Side-chain swaps in a minibinder against a Mycoplasmoides thioredoxin domain-containing protein

Target, a thioredoxin domain-containing protein from Mycoplasmoides (possibly one domain of it): MKSYITVETAAQFKKLLETEKFLIVDYFATWCPPCKMFSNTLDTVIVNDSLSNSIQIVKVNVDDLTDIASQQGVHTLPTVAFYHQGKEVHRFFGFKPIAAFLEETKHAFGESAIK

Starting minibinder: SEEERRRFLYRRRLIRNMFRRSMRDLLELRRDSGNREEYELFLRDMIEFMRENFPSRREEAEFLSQ

Folding the sequences together gives this model.
Amino acid sequence: MKSYITVETAAQFKKLLETEKFLIVDYFATWCPPCKMFSNTLDTVIVNDSLSNSIQIVKVNVDDLTDIASQQGVHTLPTVAFYHQGKEVHRFFGFKPIAAFLEETKHAFGESAIK
Amino acid sequence: SEEERRRFLYRRRLIRNMFRRSMRDLLELRRDSGNREEYELFLRDMIEFMRENFPSRREEAEFLSQ
Repeated sequence: MKSYITVETAAQFKKLLETEKFLIVDYFATWCPPCKMFSNTLDTVIVNDSLSNSIQIVKVNVDDLTDIASQQGVHTLPTVAFYHQGKEVHRFFGFKPIAAFLEETKHAFGESAIK
Repeated sequence: SEEERRRFLYRRRLIRNMFRRSMRDLLELRRDSGNREEYELFLRDMIEFMRENFPSRREEAEFLSQ
């Protein structure tokens, strides 16, 4: 079972893009109600061990890392972006329950992304 | 400062877009009876967010008109 990491620095974010084969980034803010709702989706995905162990989930607080979020084209919250070998391959916006999130993940990384 | 102004405008845009997206998502959740608990929680949190951040209807209307 893999847990998520809340990114603390721009350098850490860039290193994650370089080192993680599959990276899911949840761009959020603490004042954002749908972000809280989506965090519950992620918690359930982790508890259920639904994703391949090769996938790392990270969270980026847009108030702490504003330049990163802006540079990545984040214009609404939550924004969830999918990176393969440091390159973004997919993104979606807004709250999604578990079934919809798993479908987005399969779209981004293929059927093997789901256990 | 210019950086502070840029961050303020960016946050304001994020809030506006988040609100607009959330209204669409709430309508979709409402139409699916299996999501009633999620709908009610999401709606309650959105109402509370607007009340805390736009305490008058004038302030809310001015924000949403942008």

All structures and binding outcomes here were computed, and none was measured.

1. I15M/R21Q was predicted to bind better than the starting design and became the reference. On the binder's first helix, Met15 rested against the target's Trp31 as isoleucine had, and Gln21 took over arginine's place against the target's Phe93 and Gly94. With the same partners before and after, the contacts did not explain the gain.

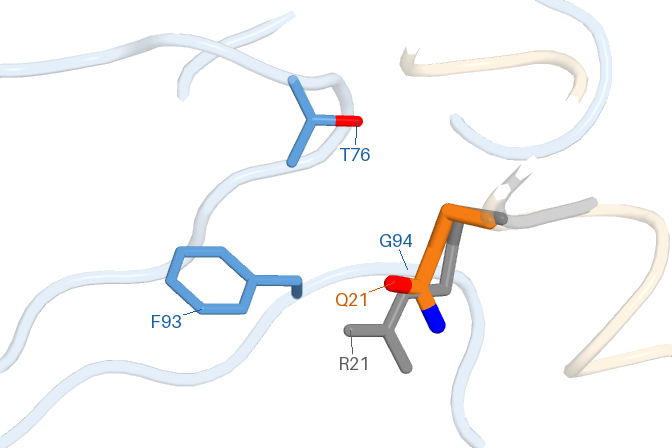
R21Q near the target's Thr76, Phe93 and Gly94, with the old side chain in gray, the new one in orange and target residues in blue. The close-ups each come from a single predicted structure, whose polar contacts are dashed; the text goes by what most predictions agree on, which may be fewer bonds.

2. R13K/F49L was predicted to bind worse, so the reference stayed. Lys13 formed a hydrogen bond with the target's His75, which arginine had only grazed. On the second helix, Leu49 still met the target's Trp31 and Pro33, though perhaps less snugly than a flat aromatic ring. The binder's Met18 and Leu41 also lost hold of the target's Leu77 and Met37, respectively.

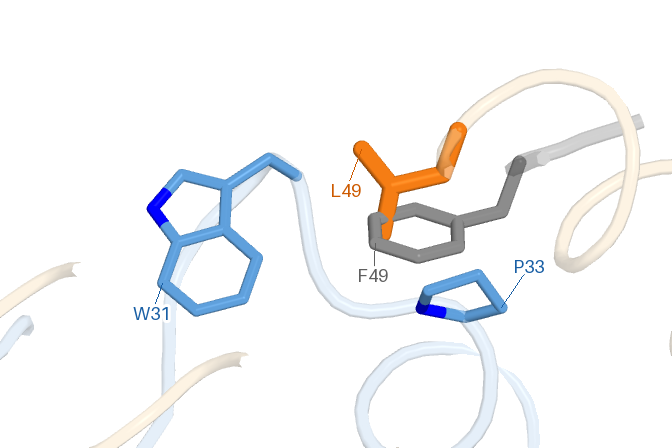
F49L beside the target's Trp31 and Pro33.

3. M15I/E38D/L41E/F42L improved predicted binding and was carried forward as the new reference. Position 15 returned to isoleucine, still against the target's Trp31. The other swaps lay on the second helix, and all stayed in touch with the target's Met37. Leu42 kept the target's Pro34 but gave up Phe95, which Asp38 now reached. Smaller side chains may have let this helix settle more comfortably, although no single swap could be credited.

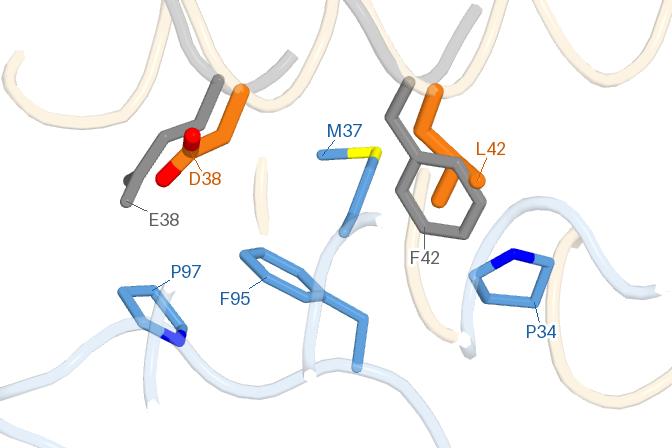
F42L and E38D with the target's Pro34, Met37, Phe95 and Pro97.

4. E37A/R57P left predicted binding about the same and was not kept. Neither position, on the binder's second and third helices, engaged the target consistently before or after, which probably explained why even a proline was tolerated.

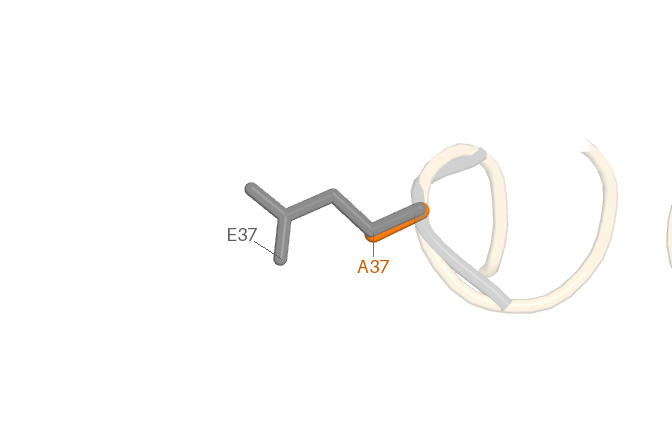
E37A, with no target residue close enough to draw.

5. R11M/M18I/S22A/M46W was predicted to bind far worse and was dropped. The binder's Met18 had lain among the target's Trp31, Pro33, Pro34 and Leu77, with a backbone hydrogen bond to Thr76. Isoleucine lost that bond and both prolines, suggesting that a shorter, branched side chain fitted poorly. Met11 left the target's Trp31 for Thr66, while Ala22 and Trp46 gained contact with its Pro34.

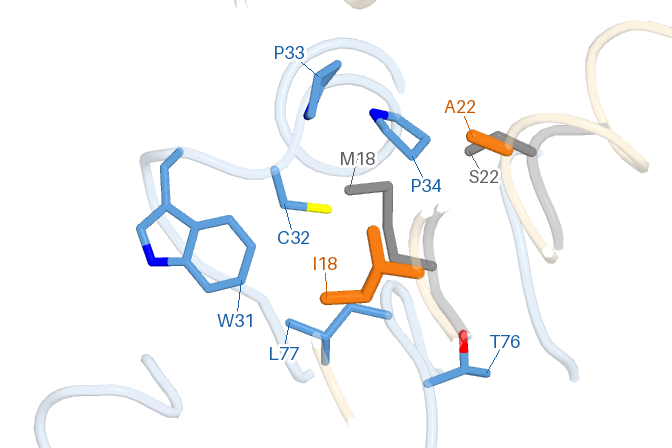
M18I and S22A among the target's Trp31, Cys32, Pro33, Pro34, Thr76 and Leu77.

6. Q21Y/D25M/L42M/F49L gave far worse predicted binding, leaving the reference in place. Met25 could not make aspartate's hydrogen bond to the backbone of the target's Phe95, and the binder's Leu29 came away from Phe95 and Pro97. Tyr21 traded the target's Gly94 for Thr76, and the target's Pro33 touched Met42 but not Leu49. The loosened grip on the Phe95 loop was one plausible cause.

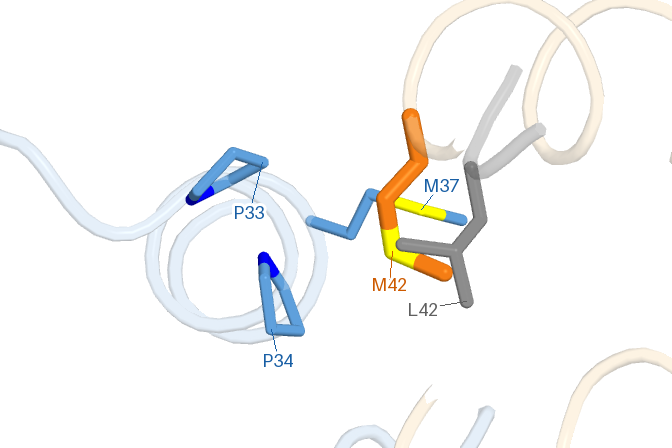
L42M beside the target's Pro33, Pro34 and Met37.

7. R11K/E60V made no appreciable difference to predicted binding and was set aside. Lys11 leaned on the target's Trp31 as arginine had, consistent with either long, positively charged side chain suiting the indole ring. Position 60, on the third helix, remained outside the interface.

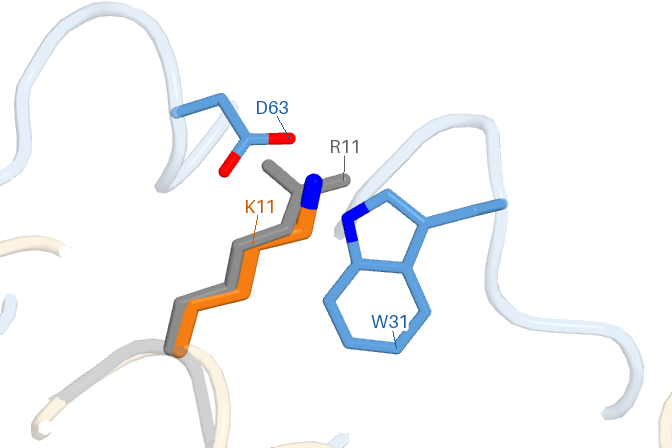
R11K near the target's Trp31 and Asp63.

8. L14F/L29R/D45A/F49K was predicted to bind far worse than the reference, which stood. The binder's Leu14 had nestled among the target's Val62, Val74, His75, Thr76 and Leu77. Phenylalanine kept these and added Trp31, but the binder's Tyr10 lost the target's Ser70 and its hydrogen bond to the Val74 backbone, as though the ring had displaced the helix. Arg29 abandoned the target's Phe95 and Pro97. Ala45 touched the target's Pro33 and Lys49 bonded to its Trp31 backbone, without making up the loss.

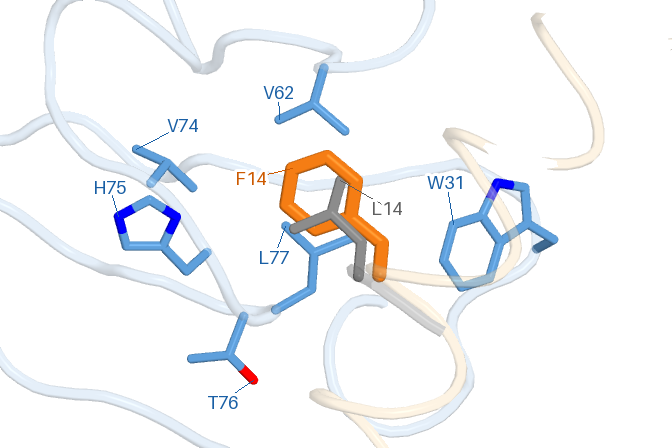
L14F among the target's Trp31, Val62, Val74, His75, Thr76 and Leu77.

9. R11Y/L14Y/E41G/M46D fared far worse in predicted binding and was discarded. The complex could not be modelled reliably, so the new contacts were unknown. Tyrosines may have crowded the target's Trp31 and the hollow that held the binder's Leu14. Glycine removed the side chain that met the target's Met37, and aspartate put a charge where methionine had covered its nonpolar Pro33.

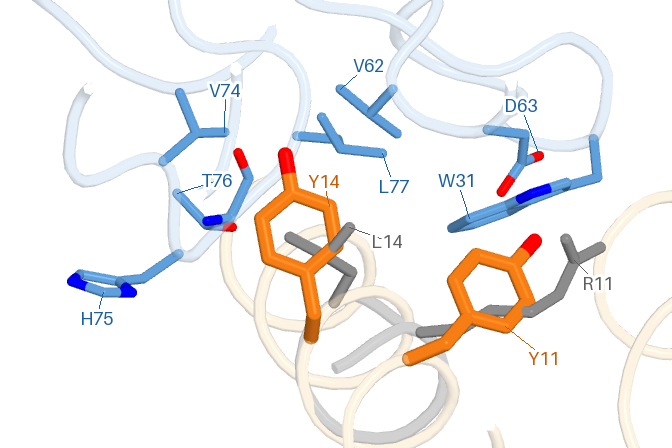
L14Y and R11Y laid onto the earlier design's pose, near the target's Trp31, Val62, Asp63 and Val74 through Leu77.

10. R13F/L14P/D38K/F49Y was also predicted to bind far worse and was not kept. Again no trustworthy arrangement emerged. Pro14 was a natural suspect, since proline disrupts a helix and would remove leucine's reach toward the target's Val74 through Leu77. Phe13 could not supply arginine's hydrogen bond to the target's His75, and the effects of Lys38 and Tyr49 could not be separated.

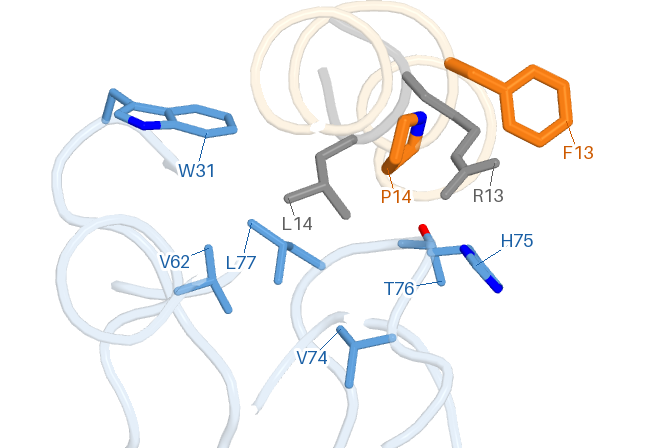
L14P and R13F with the target's Trp31, Val62 and Val74 through Leu77.

11. R7L/Y10R/M23F/S65A came out about level in predicted binding, so the reference was retained. Leu7 lost arginine's hold on the target's Thr66. Arg10 gave up tyrosine's contacts with the target's Ala69, Ser70 and Val74, but formed a salt bridge with Asp63 and a hydrogen bond to the Val62 backbone. These may have offset the losses, which included part of the binder's Leu14 packing. Positions 23 and 65 stayed clear of the target.

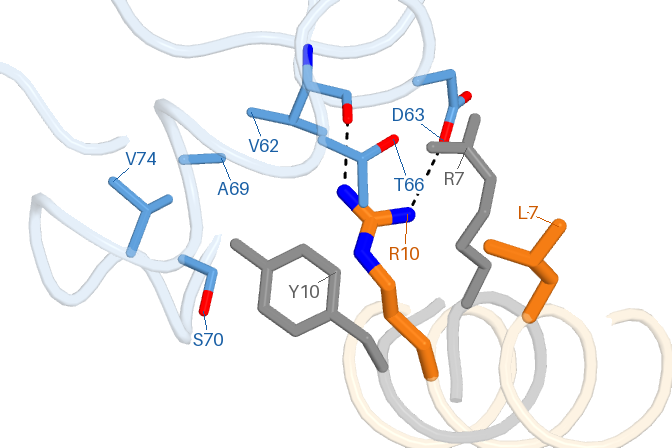
Y10R and R7L near the target's Val62, Asp63, Thr66, Ala69, Ser70 and Val74.

12. Y10R/F19I/Q21R/L43A was predicted to bind about as well as the reference and did not replace it. This time Arg10 only brushed the target, with no salt bridge, so the contacts did not explain why losing tyrosine cost nothing evident. Arg21 met the target's Phe93 and Gly94 as glutamine had, and positions 19 and 43 lay outside the interface.

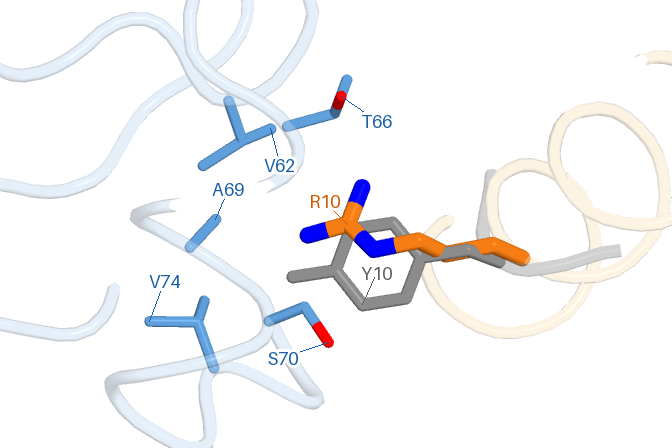
Y10R near the target's Val62, Thr66, Ala69, Ser70 and Val74.

13. R11K/D45A left the binding prediction essentially unchanged and was not adopted. Lys11 again preserved the contact with the target's Trp31. Ala45 merely skimmed the target's Pro33, much as aspartate had, suggesting that this acidic side chain contributed little.

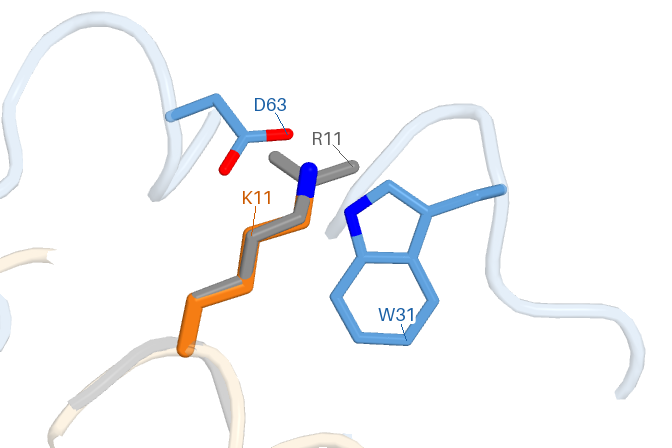
R11K beside the target's Trp31 and Asp63.

14. With R24I/L64V, predicted binding held steady, as did the reference. Neither position had a lasting partner on the target. The binder's Met18 exchanged the target's Leu77 for Cys32, as in candidate 2, so that shift alone seemed harmless.

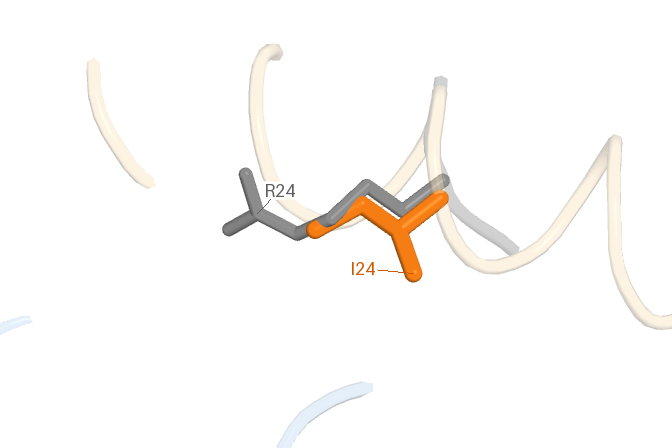
R24I, with no target residue near enough to show.

15. L14Y/N17Y/M18V/D45F was predicted to bind far worse and was dropped. Tyr14 gained a hydrogen bond to the backbone of the target's Val74, while the binder's Tyr10 lost its own. Tyr17 lacked asparagine's bond to the target's His75 backbone, and Val18 lost the target's Pro33 and the backbone bond to Thr76. Disturbing this central stretch probably outweighed Phe45's firmer contact with the target's Pro33 and Met37.

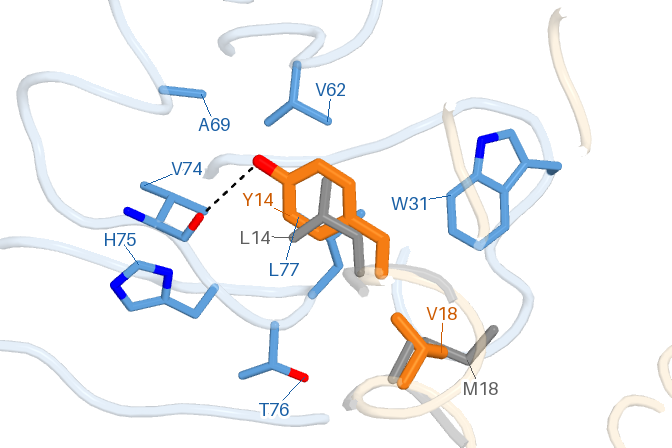
L14Y and M18V with the target's Trp31, Val62, Ala69 and Val74 through Leu77.

16. Q21E/L29Q/E41S/F49P made predicted binding far worse, and the reference remained. Glu21 left the target's Phe93 and Gly94 to hydrogen-bond with Thr76. Gln29 and Ser41 made no lasting contact, and the binder's Asp25 lost its bond to the target's Phe95 backbone. Pro49 lost the target's Pro33 and may have distorted the second helix. Release of the Phe95 loop, as in candidate 6, probably contributed.

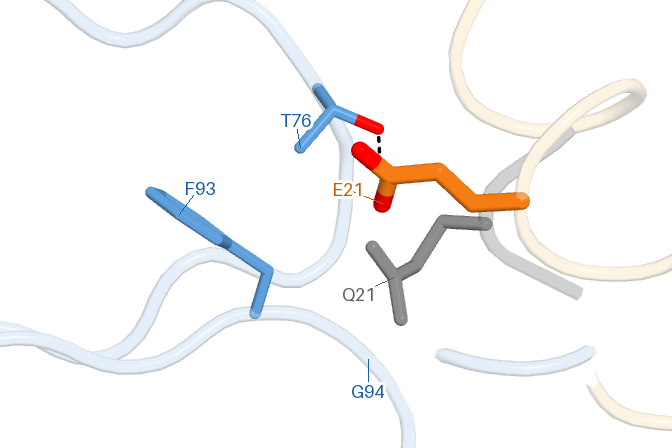
Q21E near the target's Thr76, Phe93 and Gly94.

17. Y39A/D45A was about neutral for predicted binding and was set aside. Position 39 did not engage the target with either side chain. Ala45 settled against the target's Pro33, but this small nonpolar contact brought no evident benefit.

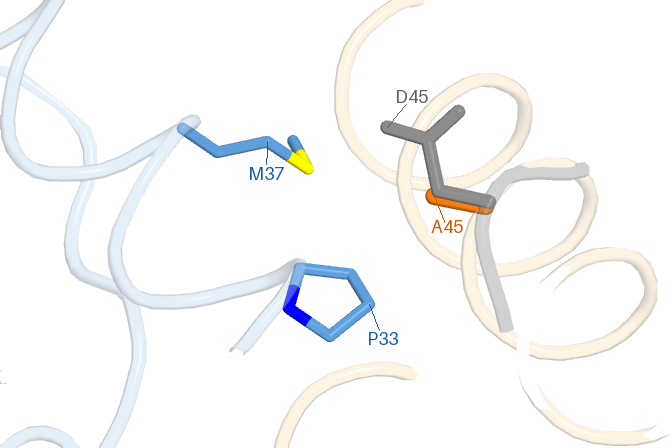
D45A beside the target's Pro33 and Met37.

18. M18Y/S22Y was predicted to bind far worse and was discarded. Tyr18 reached the target's Cys32 but lost Pro33 and the backbone bond to Thr76. Tyr22 lay against the target's Pro33 and Pro34, while the binder's Met46 and Arg11 lost Pro33 and Trp31, respectively. The rings may have crowded out existing packing, and new polar links from the binder's Arg7 and Arg11 did not compensate.

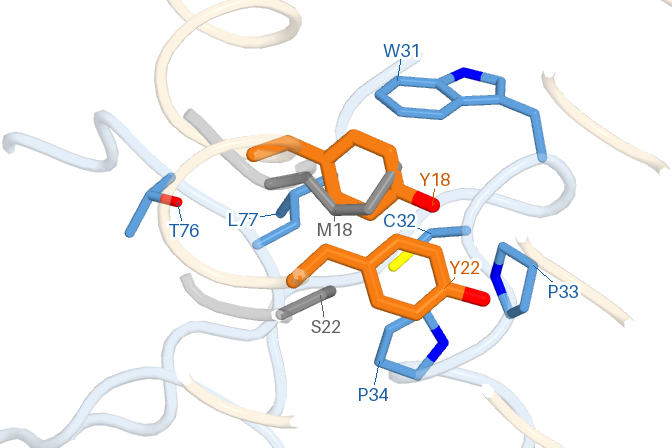
M18Y and S22Y among the target's Trp31 through Pro34, Thr76 and Leu77.

19. For L14Y/L29F, predicted binding was far worse, so the reference was kept. Tyr14 again bonded to the target's Val74 backbone, and the binder's Tyr10 lost that bond and its contact with the target's Ser70. Since Tyr10 had been replaceable, crowding at position 14 seemed a likelier cause than those losses alone. Phe29, though hydrophobic, also failed to hold the target's Phe95 and Pro97, so either swap could have been responsible.

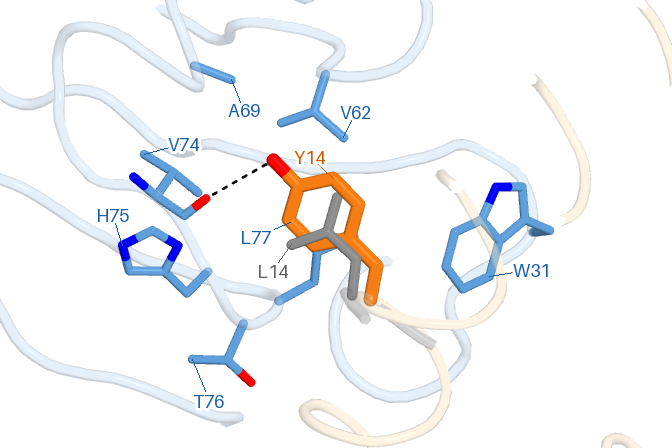
L14Y with the target's Trp31, Val62, Ala69 and Val74 through Leu77.

The best design was candidate 3, which differed from the start by R21Q/E38D/L41E/F42L. It was predicted to bind better than the starting design, with a confidently modelled interface.

Final sequence: SEEERRRFLYRRRLIRNMFRQSMRDLLELRRDSGNREDYEELLRDMIEFMRENFPSRREEAEFLSQ

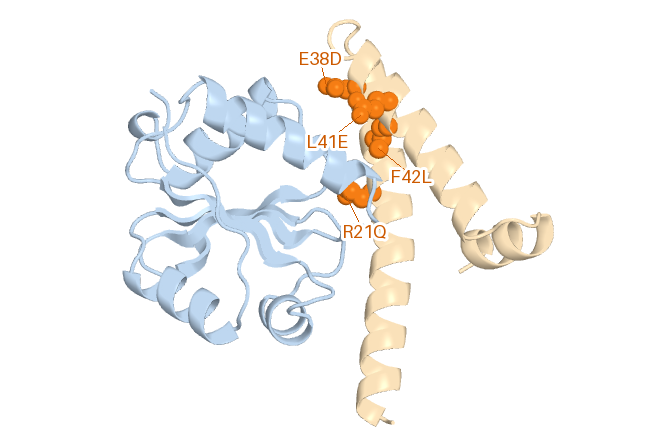
The final complex, with the target in pale blue, the binder in pale orange and side chains that differ from the start as orange spheres.

For this target, the predictions favor a first helix centred on Leu14, a medium-sized aliphatic residue against the target's Val62 and Val74 through Leu77, and Met18, a flexible one reaching its Trp31, Pro33 and Pro34. They favor keeping the binder's Asn17 and Asp25 as hydrogen-bond partners for the target's His75 and Phe95 backbones, and Leu29 against its Phe95 and Pro97. On the second helix they favor Met46 over the target's Pro33, Phe49 against its Trp31 and Pro33, and the combination of Asp38, Glu41 and Leu42 around its Met37. The binder's position 11 accepted arginine or lysine, position 21 glutamine or arginine, and position 10 tyrosine or arginine, while swaps confined to positions away from the interface changed little.

The predictions disfavor aromatic rings or proline at binder position 14, branched or aromatic residues at 18, and replacing Leu29 or Phe49, even when new contacts appear. Every swap was made alongside others, so these preferences are inferences from recurring patterns.